User: The target is an ImmA/IrrE family metallo-endopeptidase from Actinomycetes, and the binder is a nanobody.

Target sequence: MAAKIVDGVIFICASLTQAARRSALGHELEHIDRGSEHDIPDSWFRRKEEQAVDIIAARKLIELDDLVEALTWTRGLPDRECAWELWTDVHTLTVRIAHLTPDERRYLSNELERRQL

Starting design: EVQLVESGGRLVRTGGSLRLSCAASGSISSIGKVGWFRQAPGKEREVVALILLLLDFTWHADFVKGRFTISRDNAKNTVYLQMNSLKPEDTAVYYCAAGDSVDGRKYWGQGTQVTVSS

Modelled complex:
Amino acid sequence: MAAKIVDGVIFICASLTQAARRSALGHELEHIDRGSEHDIPDSWFRRKEEQAVDIIAARKLIELDDLVEALTWTRGLPDRECAWELWTDVHTLTVRIAHLTPDERRYLSNELERRQL
Amino acid sequence: EVQLVESGGRLVRTGGSLRLSCAASGSISSIGKVGWFRQAPGKEREVVALILLLLDFTWHADFVKGRFTISRDNAKNTVYLQMNSLKPEDTAVYYCAAGDSVDGRKYWGQGTQVTVSS
């Protein structure tokens, strides 16, 4: 599938960094799912806290309307040029997109559609 | 109408420390974001660290986390980059940049050369 928003992930972003992002997230979820509800390693908690910090940082660094403008400029591609327009790196941009709220996703989708993207 | 002047770049040895300064002047009342960027020869300019002035929130890129610290002195309208544990791959021209939160304009300094020798 070339382009699709599914559960808050813009397909183009996922295509560019998908394997790394999937691997890191899957690894953390695998710790929880496989097992050790009573013995979750300290490394899992540290990674979970780091993810929360990254999400908070990405939301502070990238306002929603600025994200819309940057994606409009790159014609929907959350690539390195998009990250540059936002004065951020690709990781922070990926985190921002991956953790859009349902309302934010709706707003972003509507704005991009209005601009025929 | 906003001027940014970097200073402090020089030659240092691996493992050394250096502090860069970015002094801002002009119509700076609506500047909301300041950052340090760097560009090594043959590479694209990349973000190193940012400070959101209203929120007093700092962010550092992973490749400098724990080694570099952005900070500010409001009385002097100056933003700093403290660089510790320097490595040869930190060799670059370092640029200060500021973003206007009202009109979105971006301002850049002239750059200051940092060279880290083996």

How does this design sit on the target?

Model: It covers two neighbouring patches. With residues numbered sequentially along each chain, not by an antibody scheme, the binder's CDR2 residues L50, L52, L55, F57 and W59 gather around a target helix bearing A57, K60 and L61. The binder's K33, in CDR1, reaches both L61 and the target's loop residue W87. That tryptophan also meets A97 and K106 of CDR3, and the framework residues F37 and W108.

These structures and all the outcomes are computed predictions, with no laboratory measurement behind them. Each candidate is compared with the baseline, meaning the best design so far.

User: The first candidate is L50→Y, where the binder's leucine rests against target L61. Does it gain or lose predicted affinity?

Model: It loses a great deal of predicted affinity, and no reliable bound arrangement emerges. A tyrosine ring is probably too bulky for the space beside L61.

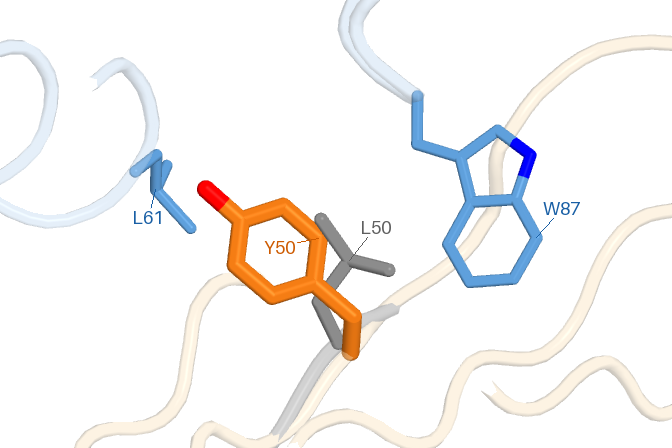
L50→Y is overlaid on the earlier design's pose near target L61 and W87, with the old side chain gray, the new one orange and target residues blue. Dashes in these pictures mark polar contacts in a single prediction; the discussion ignores those that don't recur across predictions.

User: Binder L52 lies against target K60 and L61. Is L52→F expected to make a weaker binder?

Model: Yes, a far weaker one is predicted, and its placement on the target is uncertain. Both side chains are hydrophobic, so the likely trouble is the size and rigidity of the ring against the helix.

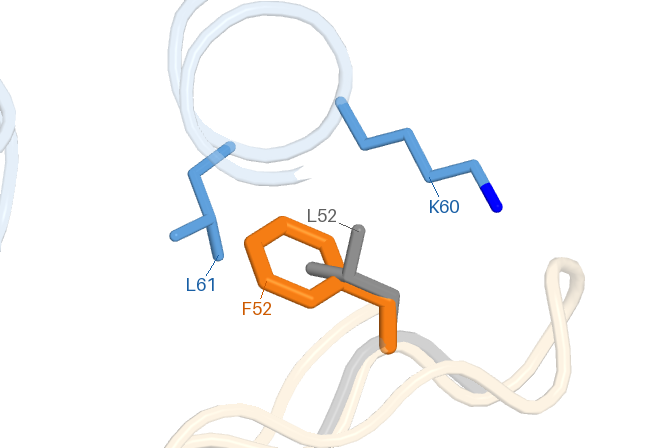
L52→F is laid onto the earlier pose beside target K60 and L61.

User: Binder F57 touches target A57, K60 and L61. Does F57→S improve the modelled fit?

Model: No, predicted binding worsens sharply, leaving no trustworthy pose. A small, polar serine presumably cannot cover the stretch of helix that the phenyl ring spans.

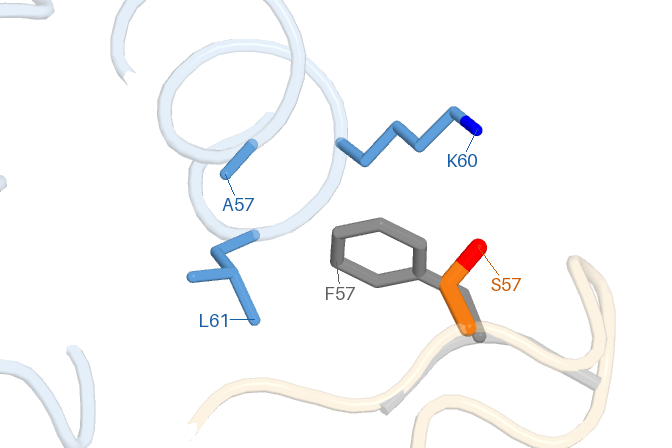
F57→S is superimposed on the earlier pose with target A57, K60 and L61.

User: G99, in the binder's CDR3, only grazes target W87. What happens to predicted affinity with G99→M?

Model: Predicted affinity is about the same, so the starting design remains the baseline. Methionine does settle against W87, but the added contact brings no clear benefit. Perhaps the cost of restraining a flexible side chain offsets it.

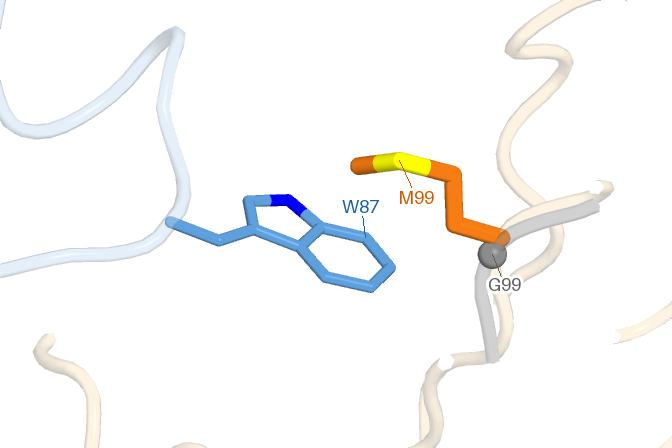
G99→M is shown beside target W87.

User: Back at binder L50, which contacts target L61, does L50→I weaken predicted binding?

Model: No, binding is predicted to be stronger, and I50 becomes part of the baseline. Isoleucine still contacts L61, so the partner alone does not explain the gain. It matches leucine in size but branches closer to the backbone, which may suit a space that seems too tight for tyrosine.

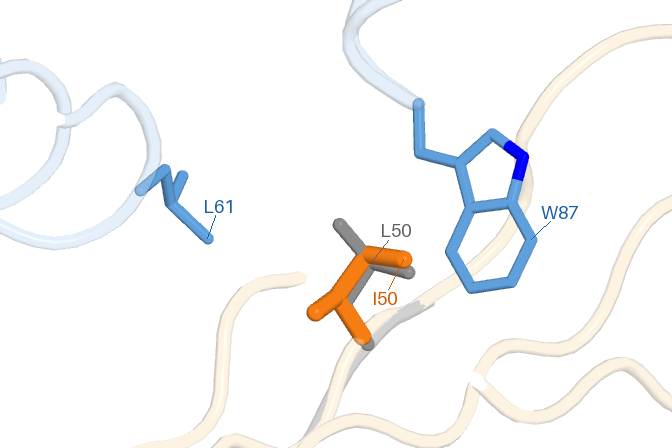
L50→I is shown with target L61 and W87.

User: Binder W59 leans on target L61 and D89. Does W59→L make the modelled surfaces more complementary?

Model: No, computed binding is much worse, and the nanobody has no dependable position. Leucine keeps the hydrophobic character, but probably lacks the breadth to bridge the helix at L61 and the loop at D89.

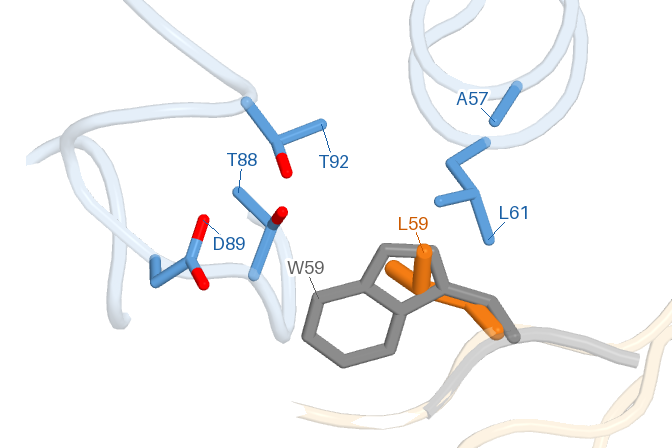
W59→L is overlaid on the earlier pose among target A57, L61, T88, D89 and T92.

User: Binder K106 hydrogen-bonds to the backbone of target E85 and lies along W87. Does K106→L raise or lower expected affinity?

Model: Expected affinity falls steeply, with no convincing complex. Lysine offers both a hydrocarbon stem for the ring and an amino group for the backbone. Leucine's side chain cannot donate a hydrogen bond, which may account for the loss.

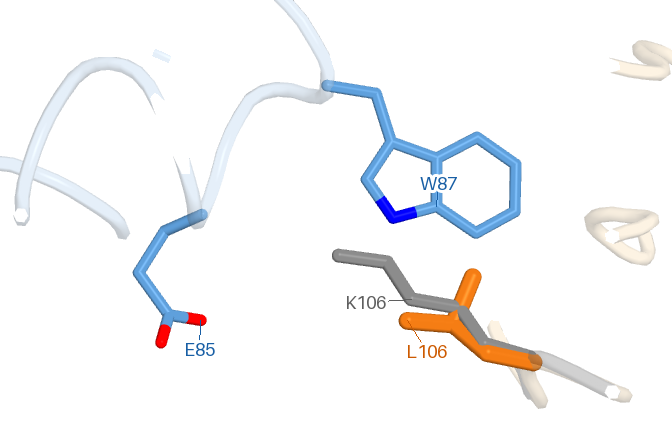
K106→L is laid onto the earlier pose beside target E85 and W87.

User: F57→Q replaces the binder ring that covers target A57, K60 and L61. Is the predicted binding weaker?

Model: Yes, it is predicted to be far weaker, and the pose is unresolved. Glutamine is longer than serine but also fares badly, suggesting that a polar chain with more reach is still no substitute for the ring.

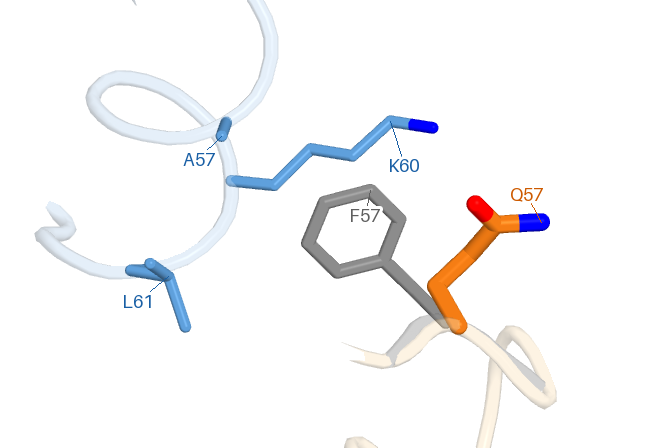
F57→Q is superimposed on the earlier pose with target A57, K60 and L61.

User: The next candidate combines L55→Q and G99→F. Binder L55 rests on target K60, while G99 just brushes W87. Does the pair improve the modelled interface?

Model: Yes, predicted binding improves, and both replacements join I50 in the baseline. Q55 keeps no consistent contact with the target, while F99 lies against W87. An aromatic partner may suit that tryptophan, and glutamine may be comfortable facing solvent. Neither replacement appears alone, however, so neither can take the credit, and the methionine candidate suggests that merely touching W87 is not enough.

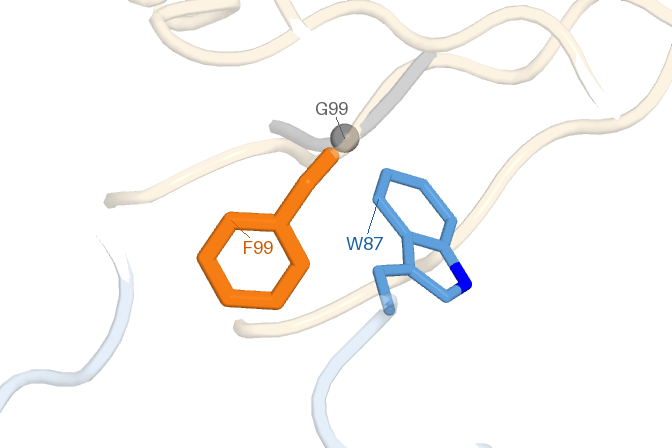
G99→F is shown beside target W87.

User: Binder K33 hydrogen-bonds to the backbone of target L61 and also contacts W87. Does K33→V gain or lose predicted affinity?

Model: It loses heavily in the prediction, and no reliable binding geometry remains. Valine is short and has no polar tip, so it probably cannot link the two target patches as lysine does.

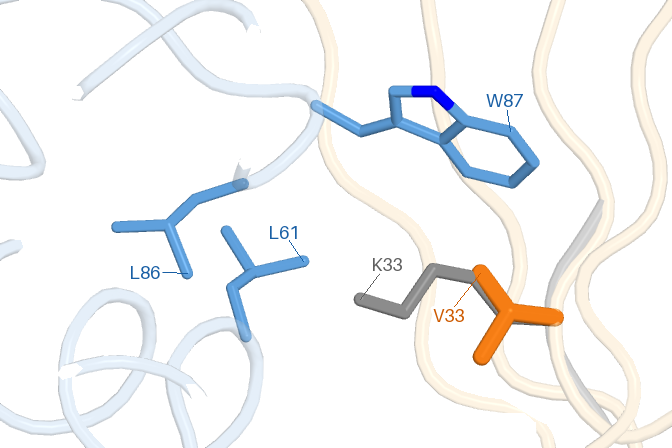
K33→V is overlaid on the earlier pose near target L61, L86 and W87.

User: Binder A97 sits against target W87. Would A97→Y be expected to weaken binding?

Model: Yes, expected binding is much weaker, and the nanobody cannot be placed with confidence. Alanine already reaches W87 with a single methyl group, so tyrosine probably intrudes on the space that the target's ring needs.

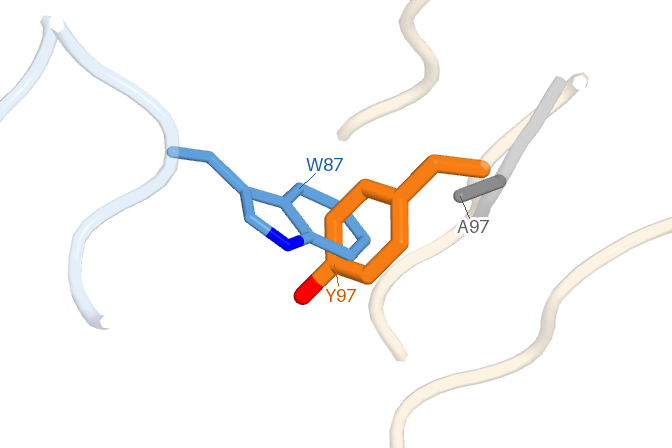
A97→Y is laid onto the earlier pose beside target W87.

User: Does F57→L improve the computed fit where the binder's phenylalanine meets target A57, K60 and L61?

Model: No, computed binding worsens greatly, again without a credible pose. Taken with serine and glutamine, leucine suggests that hydrophobicity alone is insufficient here, and that the broad, flat shape of phenylalanine matters.

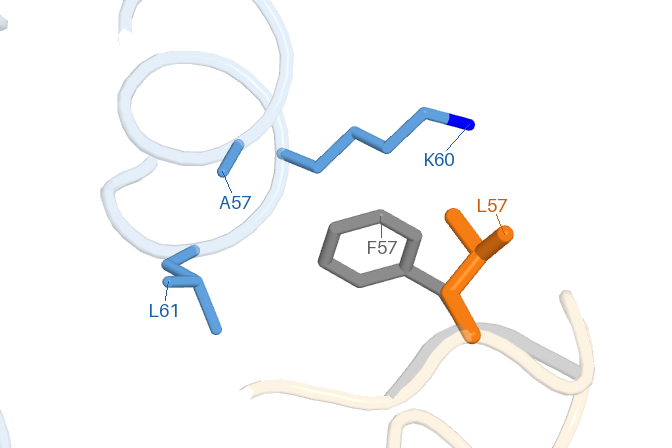
F57→L is superimposed on the earlier pose with target A57, K60 and L61.

User: K33→N changes the binder lysine that bonds to the target's L61 backbone and touches W87. Does predicted affinity rise or fall?

Model: Predicted affinity falls a long way, and the bound arrangement is uncertain. Asparagine can donate a hydrogen bond, unlike valine, but both are shorter than lysine and uncharged. Reach, charge or both are likely to be what is missing.

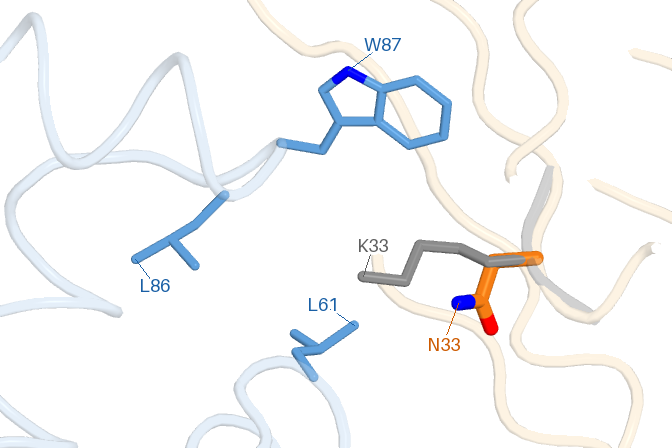
K33→N is overlaid on the earlier pose near target L61, L86 and W87.

User: A97→S adds a hydroxyl to the binder alanine that touches target W87. Is that a weaker binder in the prediction?

Model: Yes, it is predicted to be weaker, though the drop is smaller than with tyrosine. S97 still touches W87, but binder W108 loses its contact with that ring. The hydroxyl may be poorly accommodated in these nonpolar surroundings and disturb the neighbouring packing.

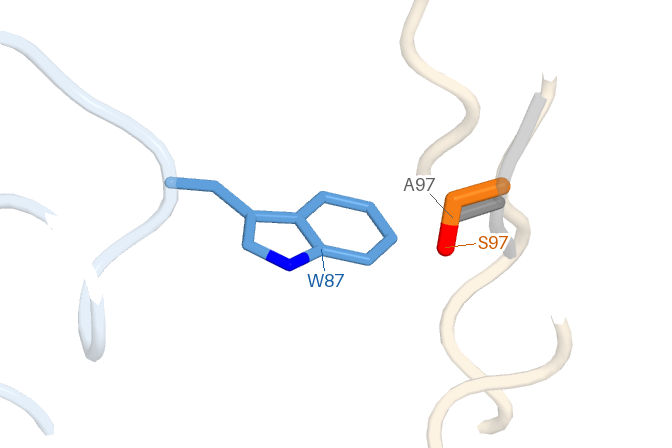
A97→S is shown beside target W87.

User: Another candidate pairs F57→M with A97→L. Binder F57 covers target A57, K60 and L61, and binder A97 meets W87. Does modelled complementarity improve?

Model: No, modelled binding is far worse, with no well-defined complex. Methionine removes the ring at one site and leucine adds bulk at the other. Earlier candidates make either a plausible cause, but this pair cannot separate them.

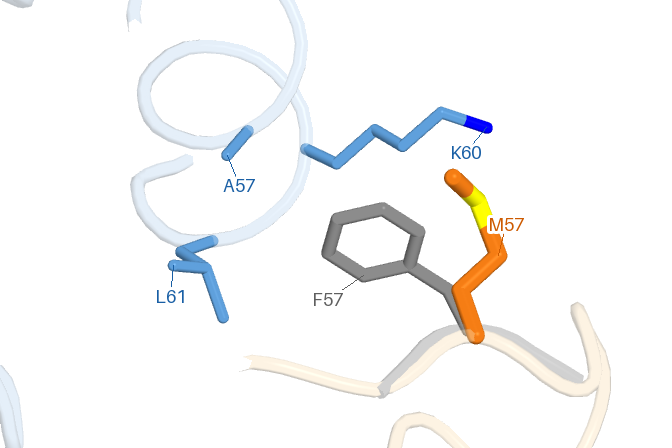
F57→M is laid onto the earlier pose with target A57, K60 and L61.

User: The baseline's F99 lies against target W87. Does F99→K gain or lose predicted affinity?

Model: It gains predicted affinity, so K99 enters the baseline alongside I50 and Q55. The lysine keeps the contact with W87 and adds a salt bridge to target D66, while binder I50 now also packs against W87. The likely advantage is that lysine's stem serves the ring while its positive tip reaches a carboxylate, a pairing that glycine, methionine and phenylalanine cannot offer.

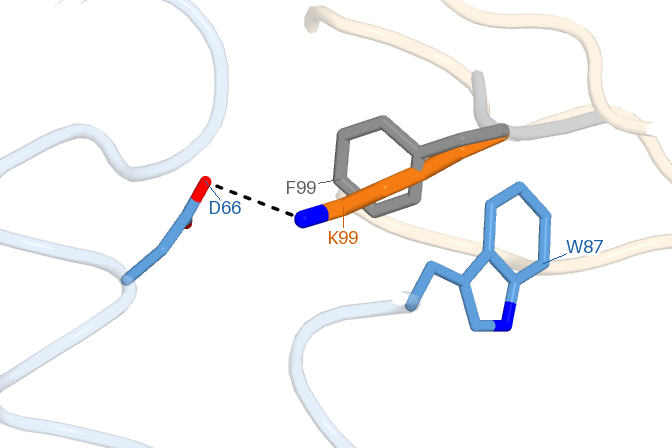
F99→K is shown with target D66 and W87.

User: On this baseline, binder K33 still bonds to the target's L61 backbone and contacts W87. Does K33→N weaken predicted binding here?

Model: Yes, predicted binding is weaker, so K33 stays. N33 lacks the hydrogen bond to L61 and only skims W87. The penalty is milder than it is with F99, which suggests that K99 helps hold the complex together without fully making up for the loss.

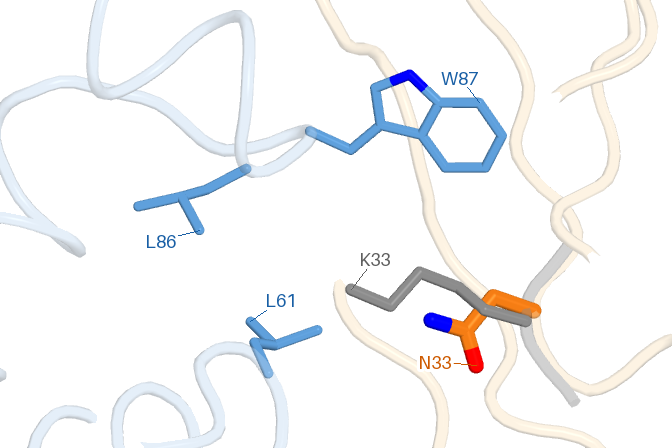
K33→N is shown with target L61, L86 and W87.

User: Which design ranks best overall?

Model: The one carrying L50→I, L55→Q and G99→K relative to the start. It is predicted to bind far better than the starting design, and its interface is modelled with confidence.

Final design: EVQLVESGGRLVRTGGSLRLSCAASGSISSIGKVGWFRQAPGKEREVVAIILLLQDFTWHADFVKGRFTISRDNAKNTVYLQMNSLKPEDTAVYYCAAKDSVDGRKYWGQGTQVTVSS

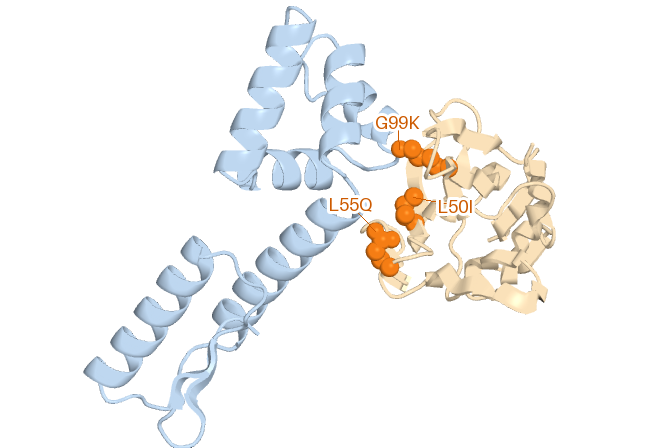
The whole final complex is shown with the target pale blue, the binder pale orange and the side chains that differ from the start as orange spheres.

User: What does this target want from a binder?

Model: The predictions favor closely fitted hydrophobic side chains around target L61. On the binder, that means isoleucine at 50, leucine at 52, and the broad rings of F57 and W59. Position 55 can give up its contact and carry glutamine, although that replacement's own effect is unknown.

Around target W87, they favor a small alanine at binder position 97 and three lysines that each touch the ring while making a polar contact. K33 bonds to the target's L61 backbone, K99 pairs with D66, and K106 makes both a backbone hydrogen bond and a salt bridge with E85 in the final design.

The binder's framework completes the modelled interface. F37 and W108 meet target W84 and W87, R45 rests on target W84, V47 touches target T88, and E44 forms a salt bridge with target R80. No candidate varies these positions, so their tolerance is unknown.

The predictions argue against aromatic bulk at binder positions 50, 52 and 97, a hydroxyl at 97, removing the rings at 57 and 59, and exchanging K33 or K106 for shorter, uncharged side chains.